Interviewer: The target is a bacterial GRAM domain-containing protein.

Its sequence: MKHEMLPDEKVIDTWTILYETPKGGKYNGKLTVTSKRLLYDAKFDVSSKGLIEEALFIKWGSEDFVVIPKDRIKEVEVAKSFFSKKVVLTLDNGSKHTFNYGMLNIDPVANAIMKK

The starting minibinder: NKKKEEIIEKLSELAKELQKIIKYLKNAEDHEIDDDEIEDILDFLQIIDFIVEELLDEFEDEEDDEEIIKLVAIVIKKLKIATRVLKRYLSKQ

Modelled complex:
């Protein structure tokens, strides 16, 4: 862990998962959910991806790190389709933050986010 | 230490889901696939690509497990097949 914990803060779990920003950006990275916060280490910016002949995907390094305190989360919605399992968070300022796990099981992620 | 069992389970799940994508794309050669579904598939392929990259970084010298190495190779092969089939589908549209 390269981000300092708050007093009495405990890590619950970590996932490799896509993050879709409120402004339409898309990142591939690591989500750590703690007892108090969501900490997202955005490793690759994948917002403008198309299929490229020489590489599966264009990967741009990212130094962005997103912190979402759990007490700012007003609503947690799980959205499931055949190819997409997502959790959508609505914060107190109305912004929507989406974590997309593809075809993998999103329920542990959603449960960790809602756990206090 | 159950780390090995968790890795095997994750790799097996990835291979299974990739196979579903490959079959879906091949069966749709005569059909149109929703743009939303294409985006979802691309998103998932990117997630798998990063998971595999992370696992390969962990494998250096410490885990010479033949079973894990074989499963990683299977996942990589299926990821390449899924990407190729998707590119072929898109080139026909």
């Amino acid at each position: 862990m390269k981000h300092e914990m708050l007093p009495d803060e405990k890590v619950i779990d970590t996932w490799t998962i896509l993050y879709e920003t409120p402004k339409g950006g898309k990142y591939n990275g690591k989500l750590t959910v703690t007892s108090k916060r969501l900490l997202y280490d955005a490793k690759f910016d994948v917002s403008s991806k198309g299929l490229i002949e020489e590489a599966l995907f264009i990967k741009w390094g990212s130094e962005d790190f997103v912190v979402i305190p759990k007490d700012r989360i007003k609503e947690v919605e799980v959205a499931k389709s055949f190819f997409s399992k997502k959790v959508v968070l609505t914060l107190d300022n109305g912004s929507k933050h989406t974590f997309n796990y593809g075809m993998l099981n999103i329920d542990p992620v959603a449960n960790a986010i809602m756990k206090k | 230490n159950k780390k090995k069992e968790e890795i095997i389970e994750k790799l097996s799940e990835l291979a299974k889901e990739l196979q579903k994508i490959i079959k879906y794309l091949k069966n749709a050669e005569d059909h149109e696939i929703d743009d939303d579904e294409i985006e979802d598939i691309l998103d998932f392929l990117q997630i798998i690509d990063f998971i595999v990259e992370e696992l390969l970084d962990e494998f250096e010298d410490e885990e010479d497990d033949e079973e894990i190495i074989k499963l990683v190779a299977i996942v990589i092969k299926k990821l390449k097949i899924a990407t190729r089939v998707l590119k072929r589908y898109l080139s026909k549209q």

Designer: Every structure and outcome here is a computed prediction, not a laboratory measurement.

Interviewer: What do F44Y and D49N do, in the binder's second helix?

Designer: Predicted binding is weaker. Tyr44 keeps phenylalanine's place against target Gly102, Met103 and Leu104. Neutral Asn49 meets target Leu56 but gives up aspartate's salt bridge to target Lys59, as does binder Glu53. Lost charge pairing may be the cost, though neither substitution is isolated.

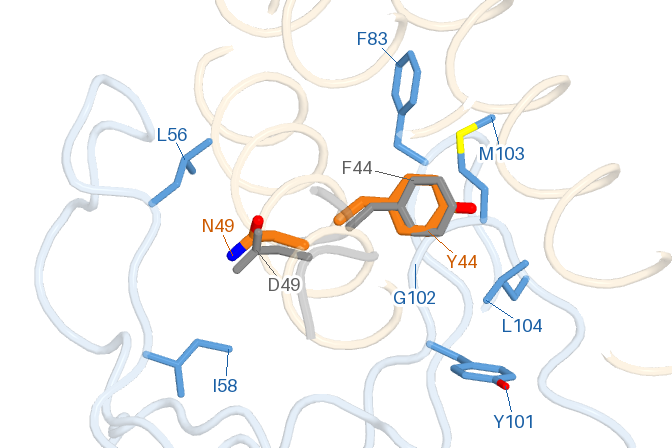
F44Y and D49N near target Leu56 and Gly102 to Leu104, with old side chains gray, new ones orange and target residues blue. Each close-up shows one of several predicted models, with close polar atoms joined by dashes; a bond that most other predictions lack is treated as absent in the text.

Interviewer: How about L42P, L86F and L90M?

Designer: The predicted effect is strongly negative, leaving no reliable binding arrangement. None of these leucines holds a consistent target contact in the baseline. Proline could disrupt the second helix, and the other substitutions might disturb how the third sits.

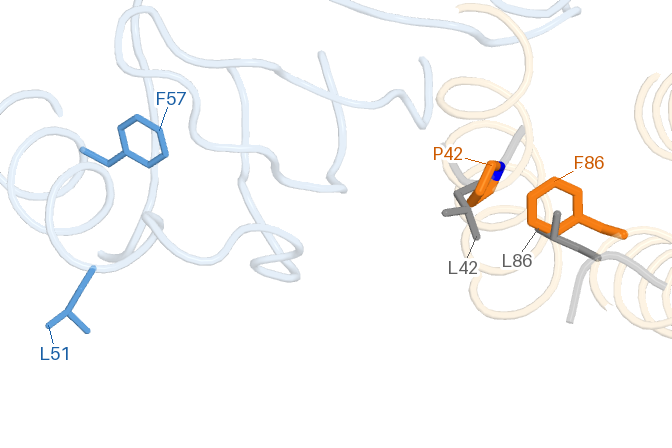
L42P and L86F with target Leu51 and Phe57.

Interviewer: And D40E with F50Y?

Designer: Predicted binding is essentially unchanged, so the baseline stays. The longer Glu40 remains against target Phe83 and Ser84 and adds a hydrogen bond to Ser81. Tyr50 covers the same target patch as phenylalanine: Thr16, Asn28, Gly29, Lys43 and Phe44.

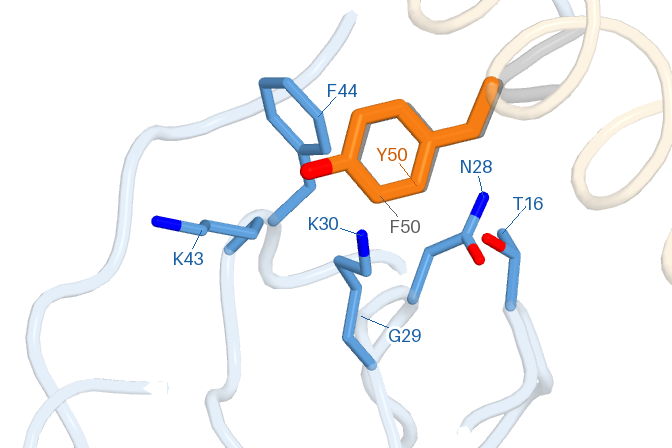
F50Y beside target Thr16, Asn28, Gly29, Lys43 and Phe44.

Interviewer: What happens with K20A, L45K and I47K?

Designer: Predicted binding is much weaker, and the complex becomes uncertain. In the baseline, binder Lys20 rests on target Met103, Leu45 grazes target Phe57, and Ile47 lies against target Leu18 and Tyr101. Burying a charge at that last, hydrophobic site is one plausible cause.

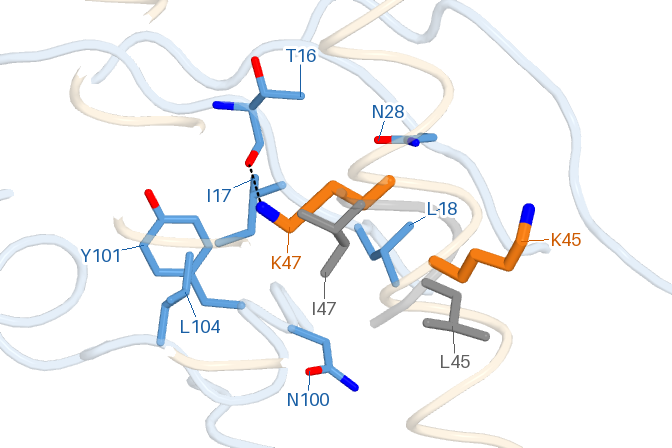
I47K and L45K with target Leu18, Tyr101 and nearby residues.

Interviewer: What about D40S, I41Y and K87Y?

Designer: This mutant has a large negative predicted effect, with no trustworthy placement. Binder Asp40 and Ile41 normally flank target Phe83, while Lys87 only brushes target Ile52 and Glu53. A bulky Tyr41 might crowd that phenylalanine, but the substitutions cannot be separated.

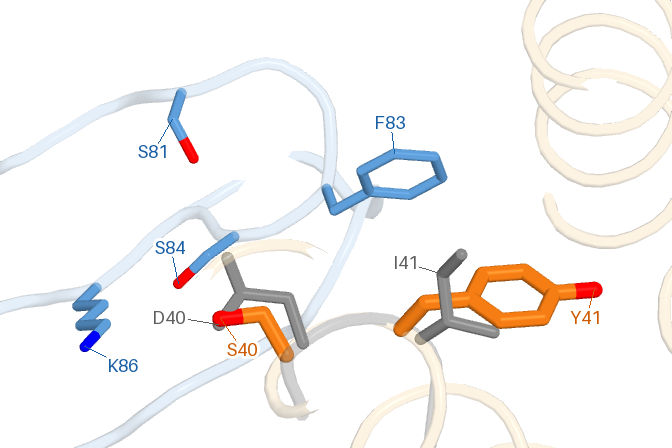
D40S and I41Y near target Ser81, Phe83 and Ser84.

Interviewer: Suppose we take E39L, F44L and I51L.

Designer: Predicted binding is far weaker, and no dependable complex emerges. Leucine cannot reproduce binder Glu39's salt bridge to target Lys26, or Phe44's flat ring against target Gly102 to Leu104. It also branches differently from Ile51, which meets target Thr16. Any of these could matter.

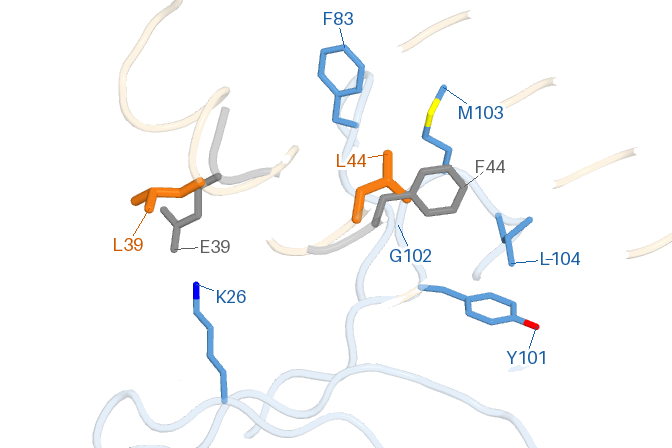
F44L and E39L with target Lys26 and Gly102 to Leu104.

Interviewer: How do E37I and E54T fare?

Designer: Their predicted effect is negative. Ile37 retains the contact with target Phe83. Binder Glu54, however, forms a hydrogen bond to target Thr16 and a salt bridge to Lys30, and the short, neutral threonine hardly reaches either. Binder Asp49 also loses its pairing with target Lys59, so polar losses probably contribute.

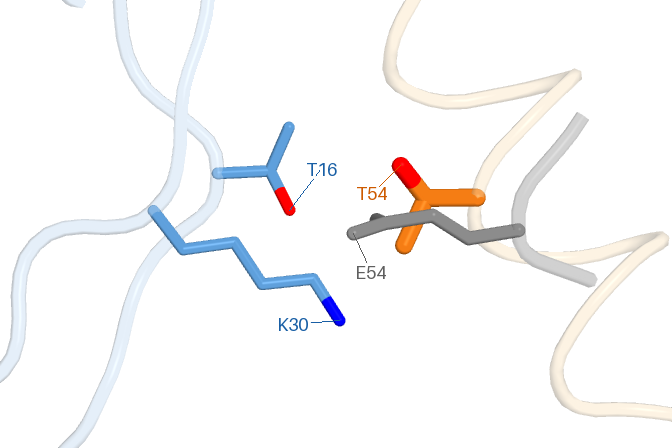
E54T beside target Thr16 and Lys30.

Interviewer: And E13Q, E37S and I41L together?

Designer: Predicted binding comes out weaker. In the first helix, Gln13 only skims target Leu104, where glutamate sits closely. Ser37 and Leu41 still meet target Phe83, and binder Asp43 loses its hydrogen bond to target Asn100. These modest shifts identify no clear cause.

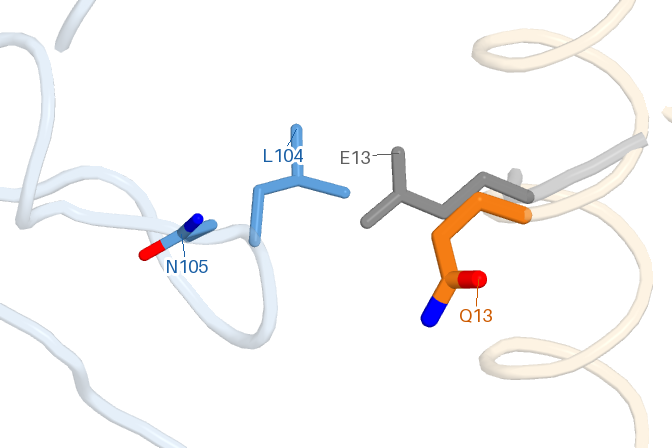
E13Q near target Leu104 and Asn105.

Interviewer: What comes of E17D with F44Y?

Designer: Predicted binding is stronger, and this becomes the baseline. The shorter Asp17 still touches target Met103, and Tyr44 stays against target Gly102 to Leu104. Binder Lys10 gains contact with target Leu104, and binder Glu53 nestles against target Lys59. The Asp43 bond to target Asn100 disappears, so it seems dispensable. Since F44Y also appears in a weaker mutant, its companion substitution evidently matters.

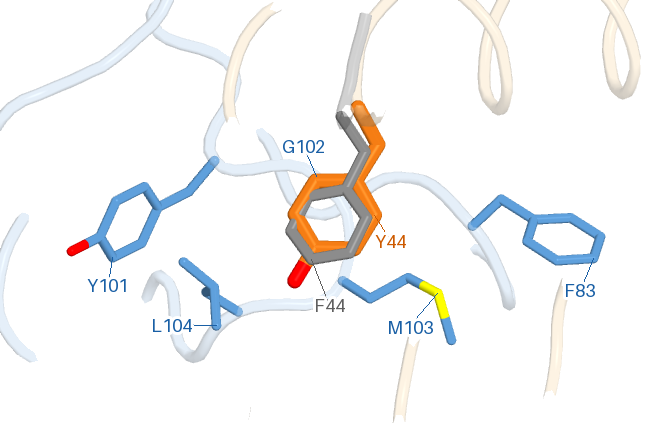
F44Y against target Gly102, Met103 and Leu104.

Interviewer: From there, what about Y24F, E37D and I47L?

Designer: The predicted effect is positive, and all three carry forward. Phe24, lacking tyrosine's hydroxyl, and the shorter Asp37 both stay against target Phe83. Leu47 keeps target Tyr101 but trades Leu18 and Asn100 for Thr16 and Ile17. Binder Glu54 settles against target Lys30, while the recent gains at Lys10 and Glu53 fade. Leucine may fit this strand surface better, though the credit belongs to the set.

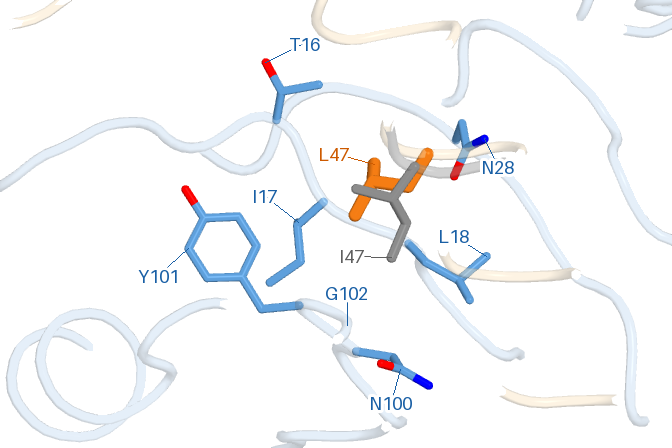
I47L among target Thr16, Ile17, Leu18, Asn100 and Tyr101.

Interviewer: What do Y44F and L47F do?

Designer: They give weaker predicted binding. Phe44 loses target Leu104, which the larger Phe47 now reaches while keeping leucine's partners. Binder Ile51 and Glu54 no longer lie snugly against target Thr16, suggesting that the extra bulk may nudge the helix away.

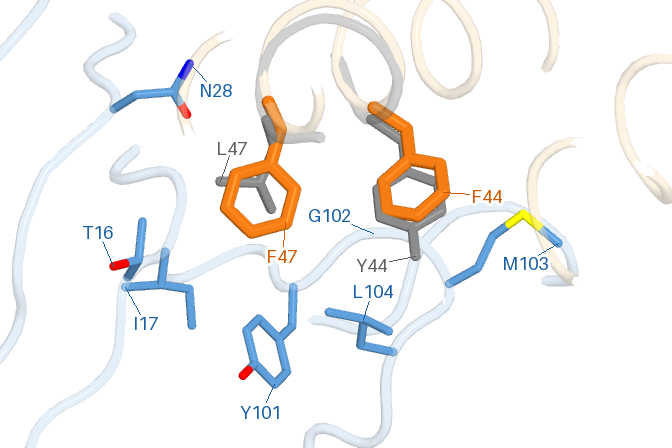
L47F and Y44F with target Thr16, Ile17 and Tyr101 to Leu104.

Interviewer: How about I21H, D37M and L47N?

Designer: The predicted effect is sharply negative, with the binder's position unresolved. In the baseline, Ile21 spans target Phe83 and Met103, Asp37 adjoins Phe83, and Leu47 covers target Thr16, Ile17 and Tyr101. Polar histidine and asparagine probably suit those largely hydrophobic sites poorly.

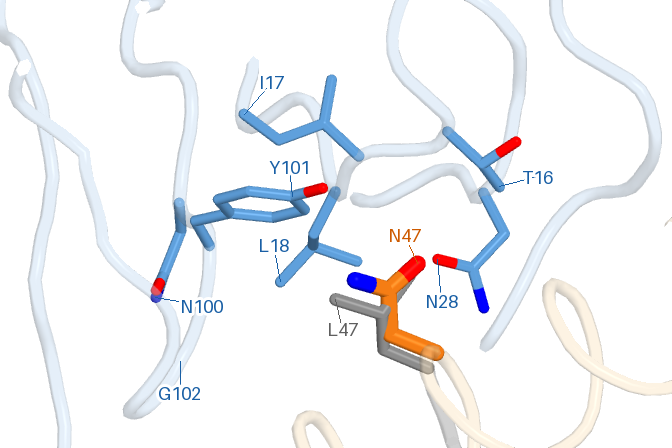
L47N near target Thr16, Ile17 and Tyr101.

Interviewer: And D57E with E58R, further along the second helix?

Designer: The predicted effect is neutral, and neither is kept. These positions have no lasting target contact before or after, which may explain why even a charge reversal passes unnoticed.

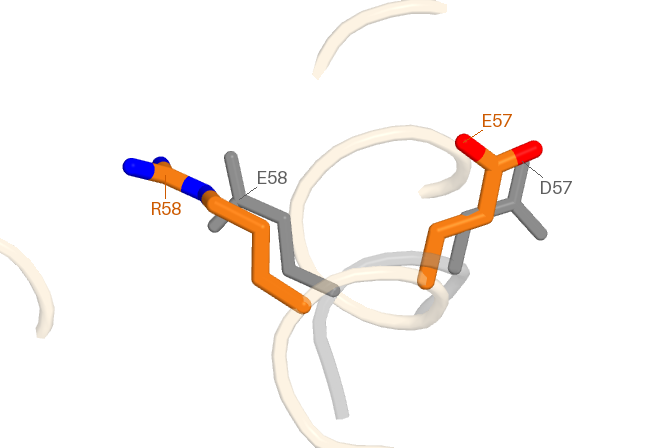
E58R and D57E, with no target residue close enough to draw.

Interviewer: What if the loop substitution D34P joins D57E and E58R?

Designer: Predicted binding again matches the baseline, which stays. None of these positions consistently engages the target, with either side chain. A loop generally accommodates proline more readily than the middle of a helix does.

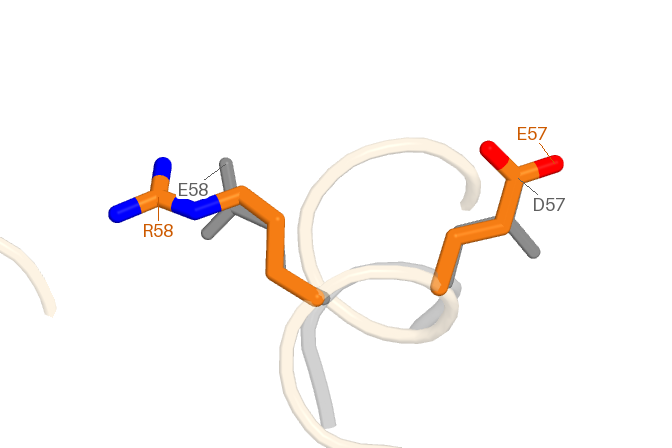
E58R and D57E in the mutant with D34P, with no target residue near enough to show.

Interviewer: What happens with L47V and E53A?

Designer: Predicted binding is weaker. The smaller Val47 meets target Leu18 instead of Thr16, Ile17 and Tyr101. Ala53 forfeits the salt bridge to target Lys59 and only grazes Phe57 and Ile58. New binder contacts with target Leu56 and Phe57 apparently fail to compensate.

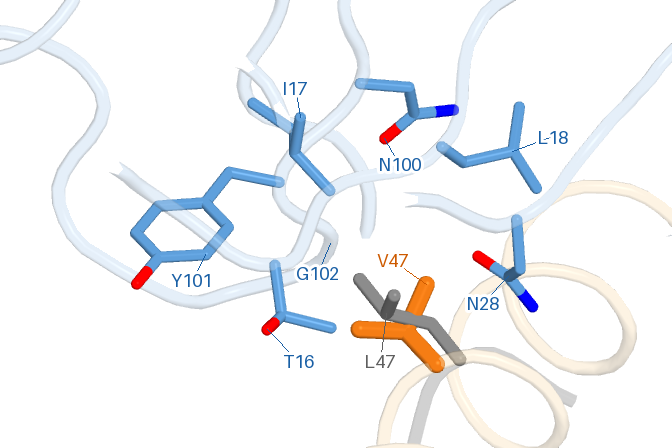
L47V with target Thr16, Ile17, Leu18 and Tyr101.

Interviewer: And K20I with Q46G?

Designer: Predicted binding is about level, so neither is adopted. Ile20 keeps target Met103 and adds Phe82. Gly46 loses glutamine's contact with target Val46 but preserves the hydrogen bond to target Asn28, which involves the backbone. Gains and losses may cancel.

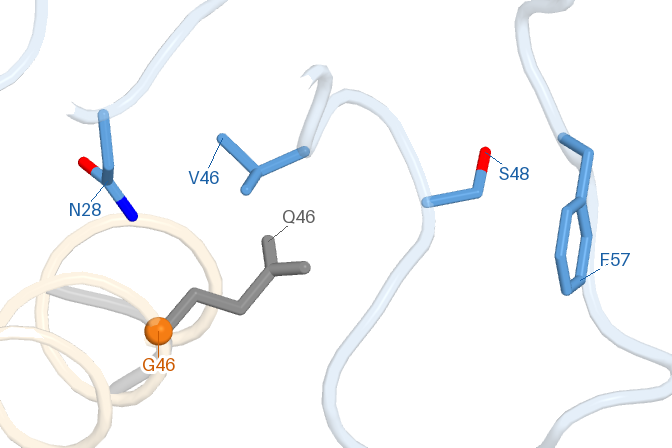
Q46G near target Asn28 and Val46.

Interviewer: Which design is best overall?

Designer: The one carrying E17D, Y24F, E37D, F44Y and I47L, with a confidently modelled interface and stronger predicted binding than the start.

Its sequence: NKKKEEIIEKLSELAKDLQKIIKFLKNAEDHEIDDDDIEDILDYLQLIDFIVEELLDEFEDEEDDEEIIKLVAIVIKKLKIATRVLKRYLSKQ

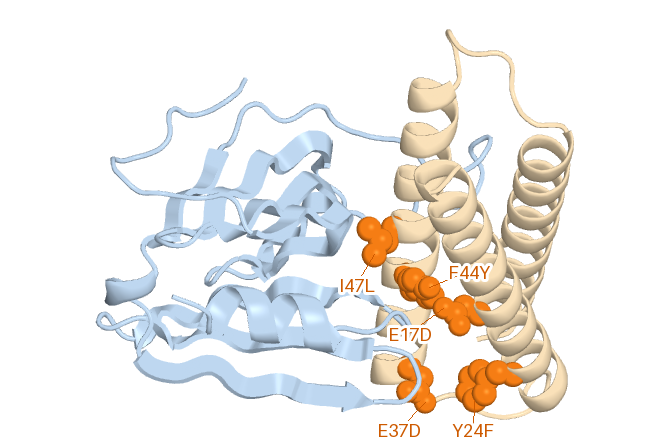
The final complex, with the target pale blue, the binder pale orange and side chains differing from the start as orange spheres.

Interviewer: What does this target want from a binder?

Designer: The predictions favor a hydrophobic center on the binder's second helix. That means leucine at 47 against target Thr16, Ile17 and Tyr101, an aromatic ring at 44 over target Gly102 to Leu104, and phenylalanine or tyrosine at 50 beside target Asn28 and Gly29. Binder Ile21, Phe24 and Ile41 surround target Phe83, while the first helix also covers target Met103 and Leu104.

Around that center, they favor acidic side chains facing the target's lysines: binder Glu39 and Asp43 for Lys26, Glu54 for Lys30, and Asp49 and Glu53 for Lys59. Binder positions 34, 57 and 58 look tolerant.

They disfavor removing those salt bridges, putting proline inside the second helix, and making position 47 polar, smaller or bulkier. Because the substitutions come in groups, each of these preferences remains an inference.